Mutations in a minibinder against a Shewanella YybH family protein

A phenylalanine was the only aromatic residue at the binding site on the target, a YybH family protein from an uncultured Shewanella species. It lay in a valine-rich strand, beside a helix bearing several acidic side chains. All structures and binding outcomes below were computed, not measured.

Target sequence: MIKKIVGLCLFFFSFLTYAVPTDEILSVLEKQETAWNKGDITAYMEGYWHNEQLRFVSEGEFQFGWQNMLNAYQANDVDKSALGQLSFVVDEIKMLNNDAAVVTGNWSIIRTKDNPKGVFTLLMERKNDVWVITQDHSSSGKS

Starting binder, 79 residues: EESLAEMLEKVIEAAAAGDINRAILQNMKVIRRLREEGNREGIQIAQEIYRALKQMRQGGDPEADLEEIRRLAEEILRQ

The two are predicted to dock like this:
């Protein structure tokens, strides 16, 4: 009785086409952790919307633009080995609709000189079937 | 309605079944309940459960990670 591997293949293929938005959102953040922890800032930036309207916060000011964000990371971190080990904890994913979510949580870094930490609120949007961060409001807390 | 213990059991059951993303989403419900109760120490412990769940997905030692999650869940219930 030859059974069918065919049925198994179809079953596997079906699972590959049914990613839920919350899984994709979590995957973006985990890929960012992995990239940062390898010192790969360009890969880390792939979690962000590659657009001049990307919004983020630095030192109490709104900043804009994917390239400006990348430039800020490269200017402030000449030695990539000093980036440390980044960890996110996601406290909530609130789906606003099928293409938008608010994500809240905390970040922490372990590095030689200190262990900075803070919280984030992210607006994430699906653009061309890819989830990206379009607004990043993050803060630093006490160490 | 649902008790914190029942919610934590759902986290553990999903993790034990290998459904790590479901366990993460259930743990977010635990964090929300703990926040509503003002239980800041419990929230910190539930955030450690999140870290253990990520470790399980990344190819850690699933049996050790699951035992860690059970221990953390018991610690939450003692808060």
């Amino acid at each position: 009785m030859i059974k069918k591997i065919v049925g198994l293949c179809l079953f596997f293929f079906s699972f590959l086409t049914y990613a839920v938005p919350t899984d994709e959102i979590l995957s973006v953040l985990e890929k960012q952790e992995t990239a940062w922890n390898k010192g790969d800032i360009t890969a880390y930036m792939e979690g962000y919307w590659h657009n001049e309207q990307l919004r983020f916060v630095s030192e109490g000011e709104f900043q804009f633009g994917w390239q400006n964000m990348l430039n800020a990371y490269q200017a402030n971190d000449v030695d990539k080995s000093a980036l440390g080990q980044l960890s996110f904890v996601v406290d909530e994913i609130k789906m606003l609709n099928n293409d938008a979510a608010v994500v809240t949580g905390n970040w922490s870094i372990i590095r030689t000189k200190d262990n900075p930490k803070g919280v984030f609120t992210l607006l994430m949007e699906r653009k061309n079937d890819v989830w990206v961060i379009t607004q990043d409001h993050s803060s630093s807390g006490k160490s | 309605e649902e008790s914190l213990a029942e919610m934590l059991e759902k986290v553990i059951e999903a993790a034990a079944a290998g459904d790590i993303n479901r366990a993460i989403l259930q743990n977010m419900k635990v964090i929300r309940r703990l926040r509503e109760e003002g239980n800041r120490e419990g929230i910190q412990i539930a955030q450690e459960i999140y870290r253990a769940l990520k470790q399980m997905r990344q190819g850690g030692d699933p049996e050790a990670d699951l035992e860690e999650i059970r221990r953390l869940a018991e610690e939450i219930l003692r808060q």

Binder helices 2 and 3 formed the interface. Mutated positions belong to the binder, and the residues they contact belong to the target unless stated otherwise.

(1) The mutation K54->N replaced a helix 3 lysine that formed a salt bridge with E33 and a hydrogen bond to the F88 backbone. Our model estimated that it greatly diminished binding, and the starting design remained the running best. No reliable pose emerged. Asparagine, short and neutral, probably could not link the target's helix and strand as lysine had.

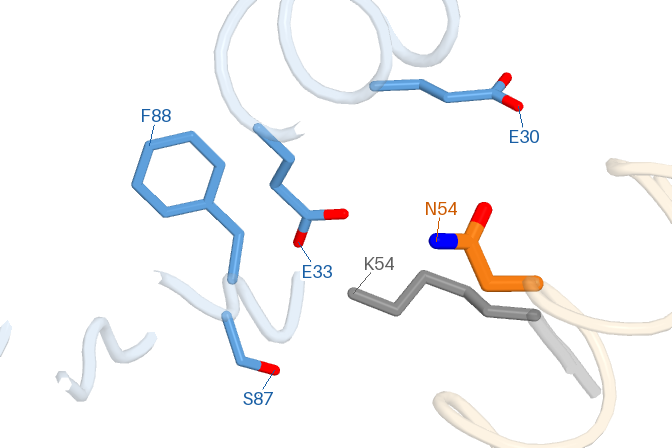
K54->N, with the old side chain in gray, the new one in orange, and target residues E30, E33, S87 and F88 in blue. Only one of the repeated predictions is pictured each time, with dashes for its possible hydrogen bonds; the description keeps to bonds found in a majority of the models.

(2) In L25->T + M28->Y + R51->M, the original side chains lay against T22 (L25), V90, E92 and I93 (M28), and V89 (R51). The mutant was predicted to underperform the running best and was dropped. T25 touched D23 and L26, Y28 touched T22, L26 and I93 and hydrogen-bonded to the I93 backbone, and M51 only grazed the strand. Binder Y50 and K54 gained bonds to E30, but binder N21 lost D23 and I31 lost D91. Bulky Y28 may have displaced helix 2, although its effect was not isolated.

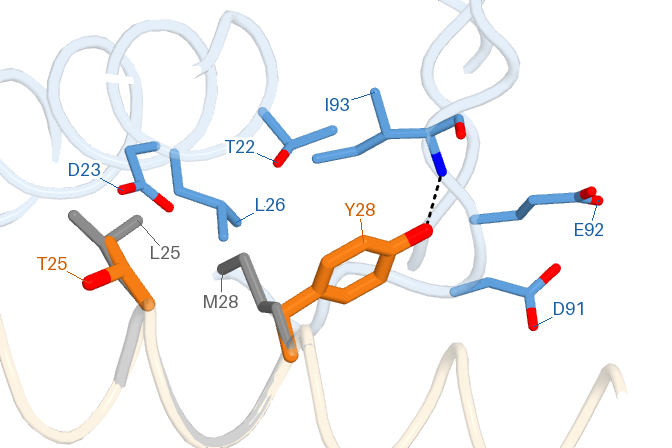
M28->Y and L25->T near target T22, D23, L26 and I93, with the old binder laid onto the new pose.

(3) R51->F alone replaced the helix 3 arginine resting on V89. Predicted binding weakened, and the mutation was not kept. F51 lay against S87 and V89, and binder I24 reached L26. At D91, binder R35 gained a salt bridge while I31 and Q47 lost contact, suggesting that the rigid ring shifted the fit along the strand.

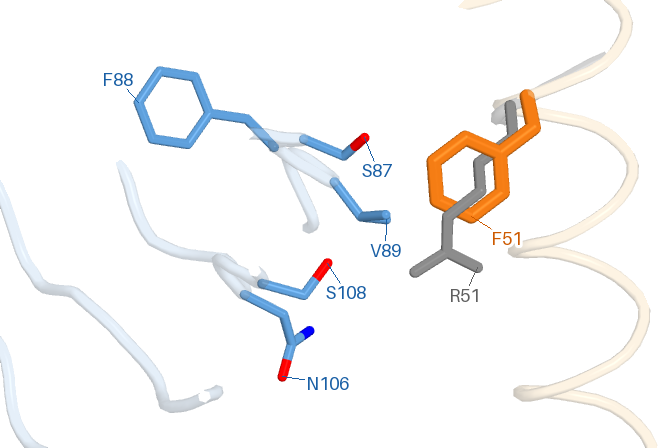
R51->F beside target S87, F88 and V89.

(4) I31->M changed a helix 2 residue that sat against D91. It was flagged for a predicted affinity gain and became the running best. M31 only brushed V90 and D91, but binder R35 formed a salt bridge with D91 as Q47 lost its hydrogen bond there. That charge pair may have helped, though it had not been sufficient in mutant 3.

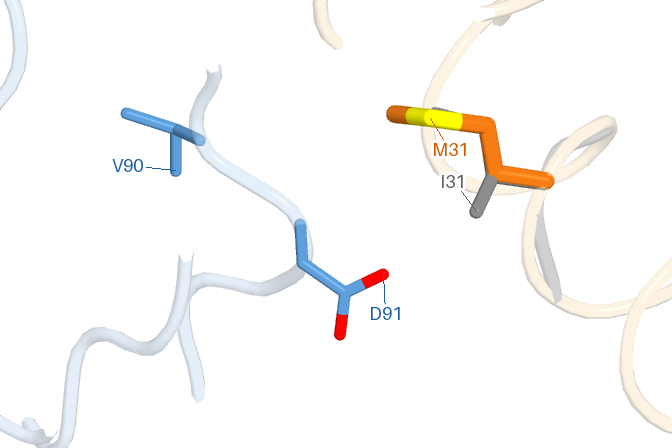
I31->M near target V90 and D91, with the old binder laid onto the new pose.

(5) L25->Y replaced the helix 2 leucine touching T22. Our model estimated that it boosted binding, and it was carried forward with M31. Y25 lay against T22 and L26 and hydrogen-bonded to the backbones and side chains of T22 and D23. Tyrosine probably suited this spot by offering a ring to the leucine and a hydroxyl to the polar groups nearby.

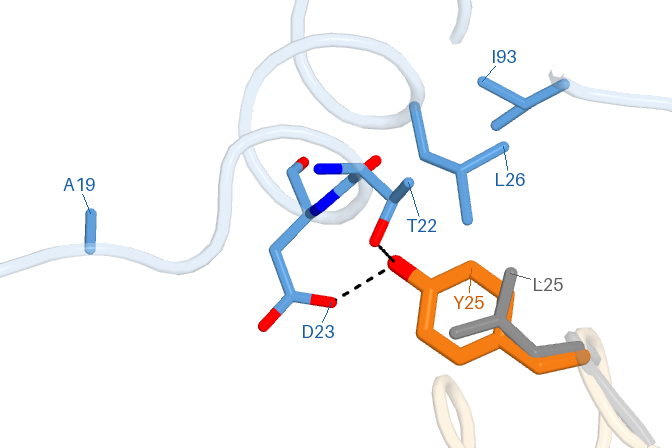
L25->Y beside target T22, D23 and L26.

(6) Y50->K replaced the helix 3 tyrosine that covered V89 and V90. The mutant was predicted to fall far short of the running best and was discarded. The model could not place it with confidence. A flexible, charged chain was presumably a poor substitute for tyrosine on this nonpolar patch.

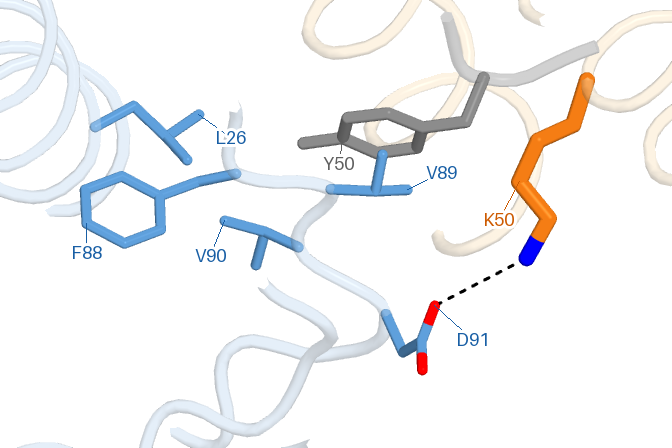
Y50->K near target F88, V89 and V90.

(7) R35->Q + Y50->Q + R57->Q altered the residues paired with D91 (R35), lying on V89 and V90 (Y50), and paired with E30 (R57). The computed binding call was much weaker, leaving the running best unchanged. No dependable pose was found. Both arginine charges and the ring were removed together, so their contributions could not be separated.

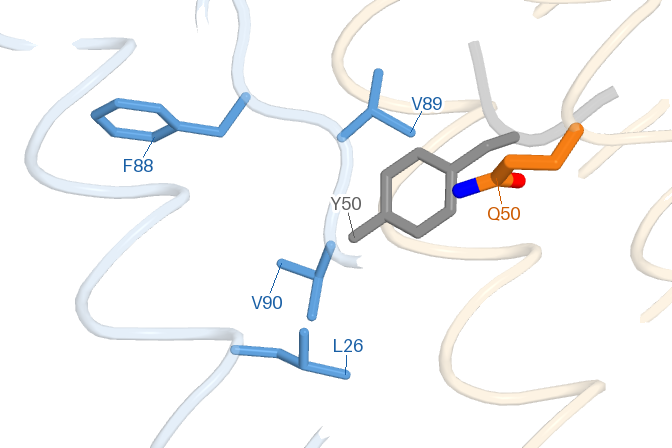
Y50->Q near target F88, V89 and V90.

(8) M28->A + Q47->A + R51->E changed the methionine on V90 and I93 and two helix 3 residues on V89. The mutant was flagged for a large predicted affinity loss and rejected. Its pose was uncertain. The alanines likely left the strand poorly covered, and glutamate added negative charge near an acidic site.

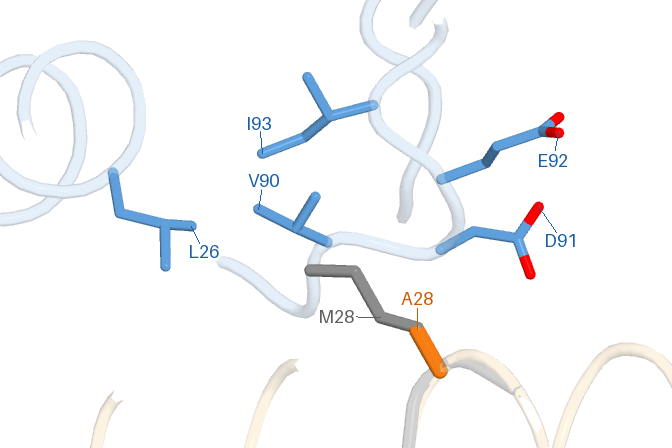
M28->A near target V90, E92 and I93, with the mutant laid onto the earlier design's pose.

(9) In E1->M + R51->V + E67->R, only R51 had a steady target contact, with V89; E1 was at the chain's start and E67 in helix 4. Our model estimated that the set boosted binding, and all three mutations entered the running best. V51 touched S87 and V89 lightly, while M1 and R67 made no lasting contact. A compact side chain at 51 or the removal of two acids may have helped, but the contacts did not explain the gain.

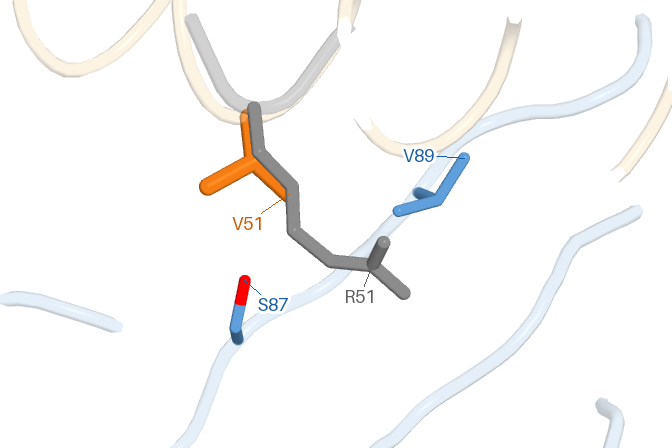
R51->V beside target S87 and V89.

(10) A64->R changed a helix 4 alanine with no steady target contact. The mutant was predicted to roughly match the running best and was not adopted. R64 also stayed clear of the target, so its charge apparently found no partner.

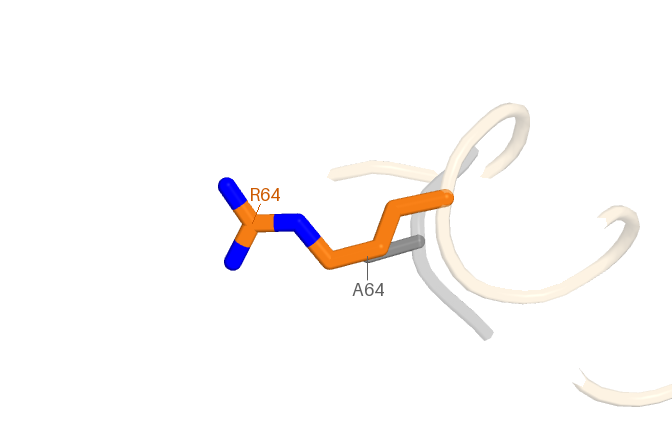
A64->R, with no target residue close enough to be drawn.

(11) Q26->E changed a helix 2 glutamine that had no stable contact with the target. Computed binding was about the same, and the running best stood. E26 likewise made no contact, which probably explains why the extra acid was tolerated.

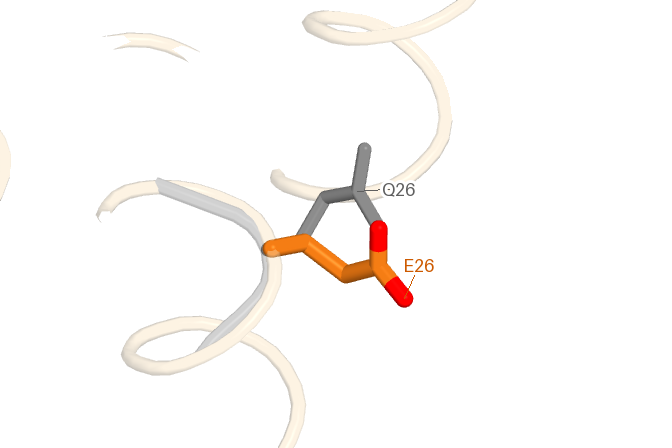
Q26->E, with no target residue near enough to show.

(12) In I24->L + M28->I + A64->R, I24 had grazed L26 and E30, M28 had rested on V90, D91 and I93, and A64 lay outside the interface. The mutant was flagged for a large predicted affinity loss and set aside. L24 resembled I24 in its contacts, but I28 lost D91, and binder N21 and Y25 lost hydrogen bonds to D23 and T22, respectively. Since A64->R alone had been neutral, the helix 2 mutations were the likelier cause.

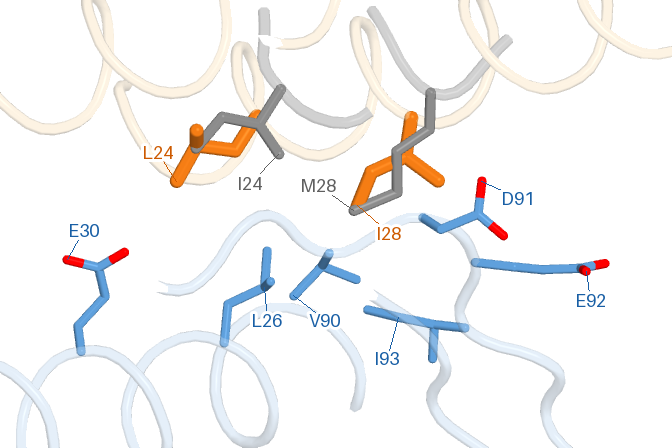
M28->I and I24->L near target L26, E30, V90, D91 and I93.

(13) Y50->L put leucine in place of the tyrosine on V89 and V90. Our model estimated that it sharply diminished binding, and it was not retained. No trustworthy pose was obtained, suggesting that hydrophobicity alone was insufficient here.

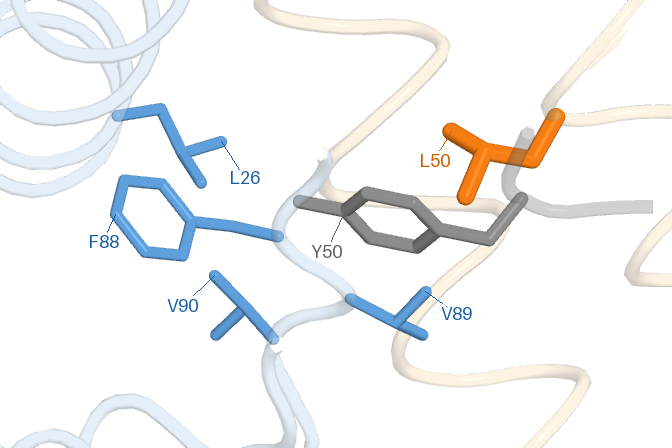
Y50->L near target L26, V89 and V90.

(14) N21->K + Y50->H + R57->A replaced the helix 2 asparagine hydrogen-bonded to D23, the tyrosine on the valines, and the arginine paired with E30. The mutant was predicted to bind far less well than the running best and was dropped. K21 touched D23 and S27 and formed a salt bridge with E30, H50 stayed on the valines, and A57 lost contact. Binder I24 gained L26, but Y25 lost most of its hydrogen bonds. The new salt bridge apparently could not offset the other changes.

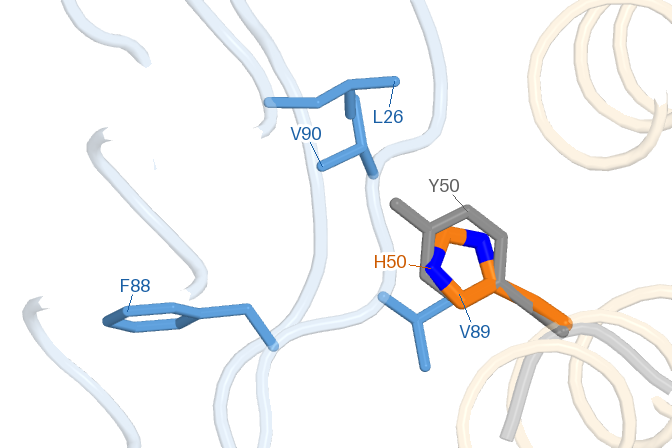
Y50->H near target L26, V89 and V90.

(15) N21->T changed only the asparagine bonded to D23. The computed call was much weaker binding, so N21 stayed. T21 still hydrogen-bonded to D23 and also touched T22, and binder I24, M28 and M31 gained contacts. Binder Y25, however, lost both its packing and its hydrogen bonds with T22, suggesting that branched threonine disturbed the neighboring tyrosine.

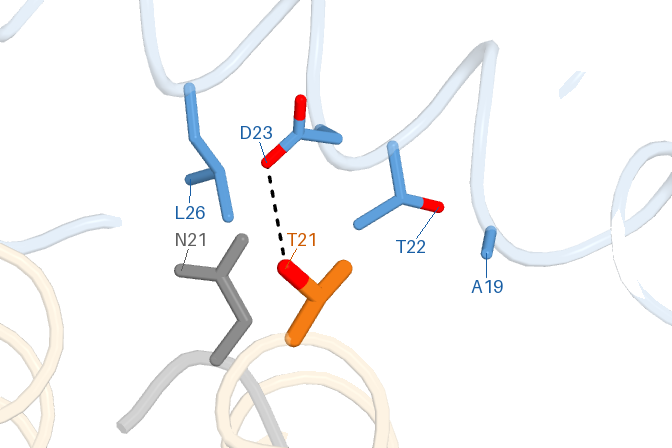
N21->T beside target T22, D23 and L26.

(16) Q47->F replaced a helix 3 glutamine lying on V89. It was flagged for a steep predicted fall in affinity and was not carried forward. The binder adopted a different pose, with F47 against L26 and V90. The ring may have fitted poorly in the original arrangement.

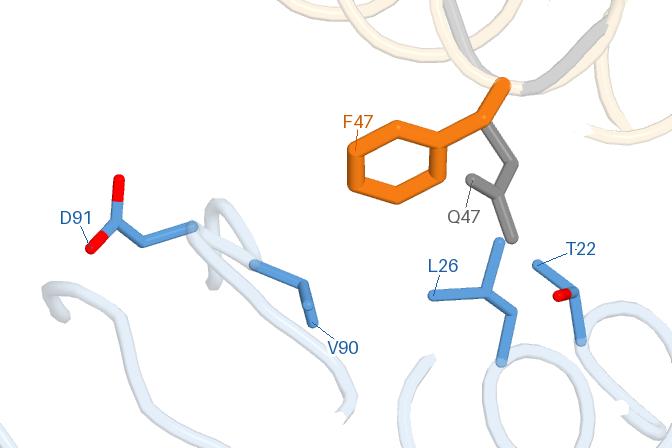
Q47->F near target L26 and V90, with the old binder laid onto the new pose.

(17) Y50->F removed just the hydroxyl from the tyrosine on V89 and V90. Our model estimated that it greatly diminished binding, and tyrosine was retained. F50 still covered both valines. The result pointed to a role for the hydroxyl, but the contacts did not reveal one.

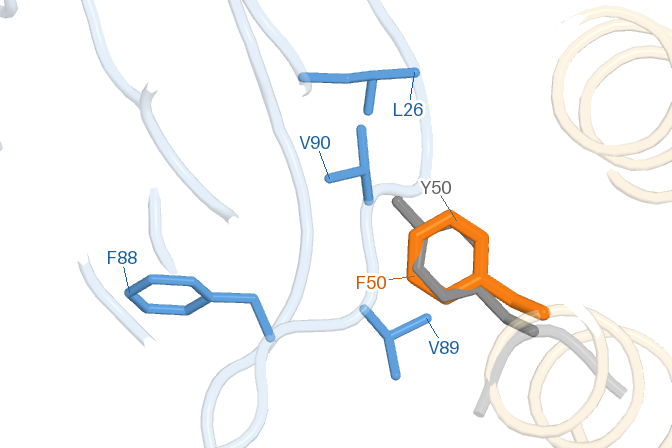
Y50->F near target F88, V89 and V90.

(18) I24->L + N27->I + M28->I changed three helix 2 residues: I24 at the edge of L26 and E30, N27 without steady contact, and M28 on V90, D91 and I93. The mutant was predicted to underperform the running best and was rejected. L24 and I27 added no contacts, and I28 kept only V90. The N21 and Y25 hydrogen bonds lost in mutant 12 were lost again, implicating the shared mutations, perhaps through isoleucine's shorter reach at 28.

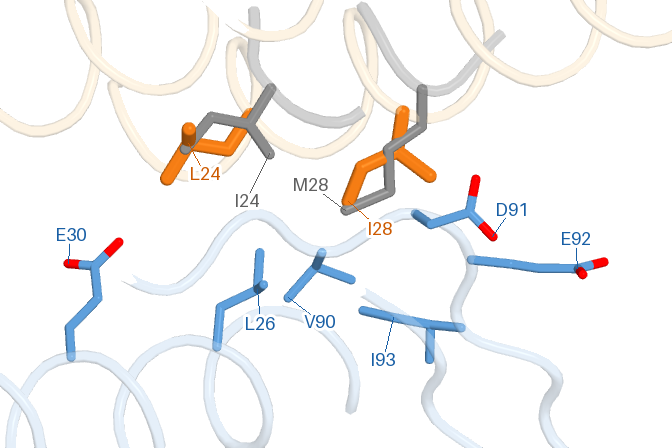
M28->I and I24->L near target L26, V90, D91 and I93.

The best design overall was mutant 9, carrying E1->M + L25->Y + I31->M + R51->V + E67->R. It had a confidently modelled interface and was predicted to bind far better than the start.

Final sequence: MESLAEMLEKVIEAAAAGDINRAIYQNMKVMRRLREEGNREGIQIAQEIYVALKQMRQGGDPEADLREIRRLAEEILRQ

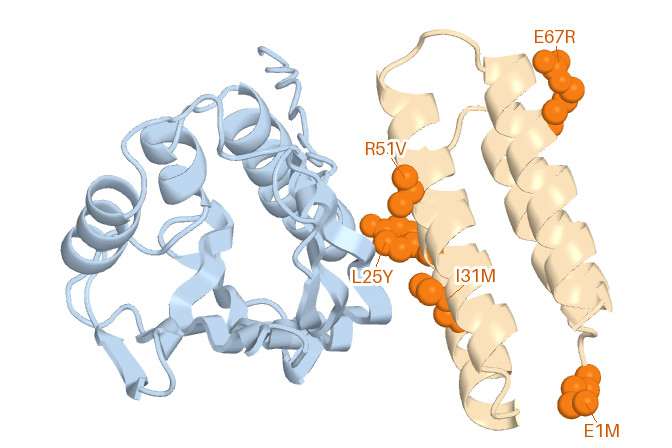
The final complex, with the target in pale blue, the binder in pale orange, and side chains that differ from the start as orange spheres.

The predictions favored a binder that covered the target's nonpolar patch and met the surrounding acids with positive or polar groups. On helix 2, they favored asparagine at 21 for D23, tyrosine at 25 for T22, D23 and L26, and methionine at 31 alongside R35, which paired with D91. Methionine at 28 spanned V90 to I93, although it was only ever changed in combination.

On helix 3, they favored glutamine at 47 and specifically tyrosine at 50 over the valines, lysine at 54 to reach E33, S87 and the F88 backbone, and R57 opposite E30, the last never tested alone. Valine was accommodated at 51, and single charge changes at 26 and 64 mattered little. The predictions argued against phenylalanine at 47 or 51, replacing Y50 or K54, and changes that loosened the hold of Y25 on T22.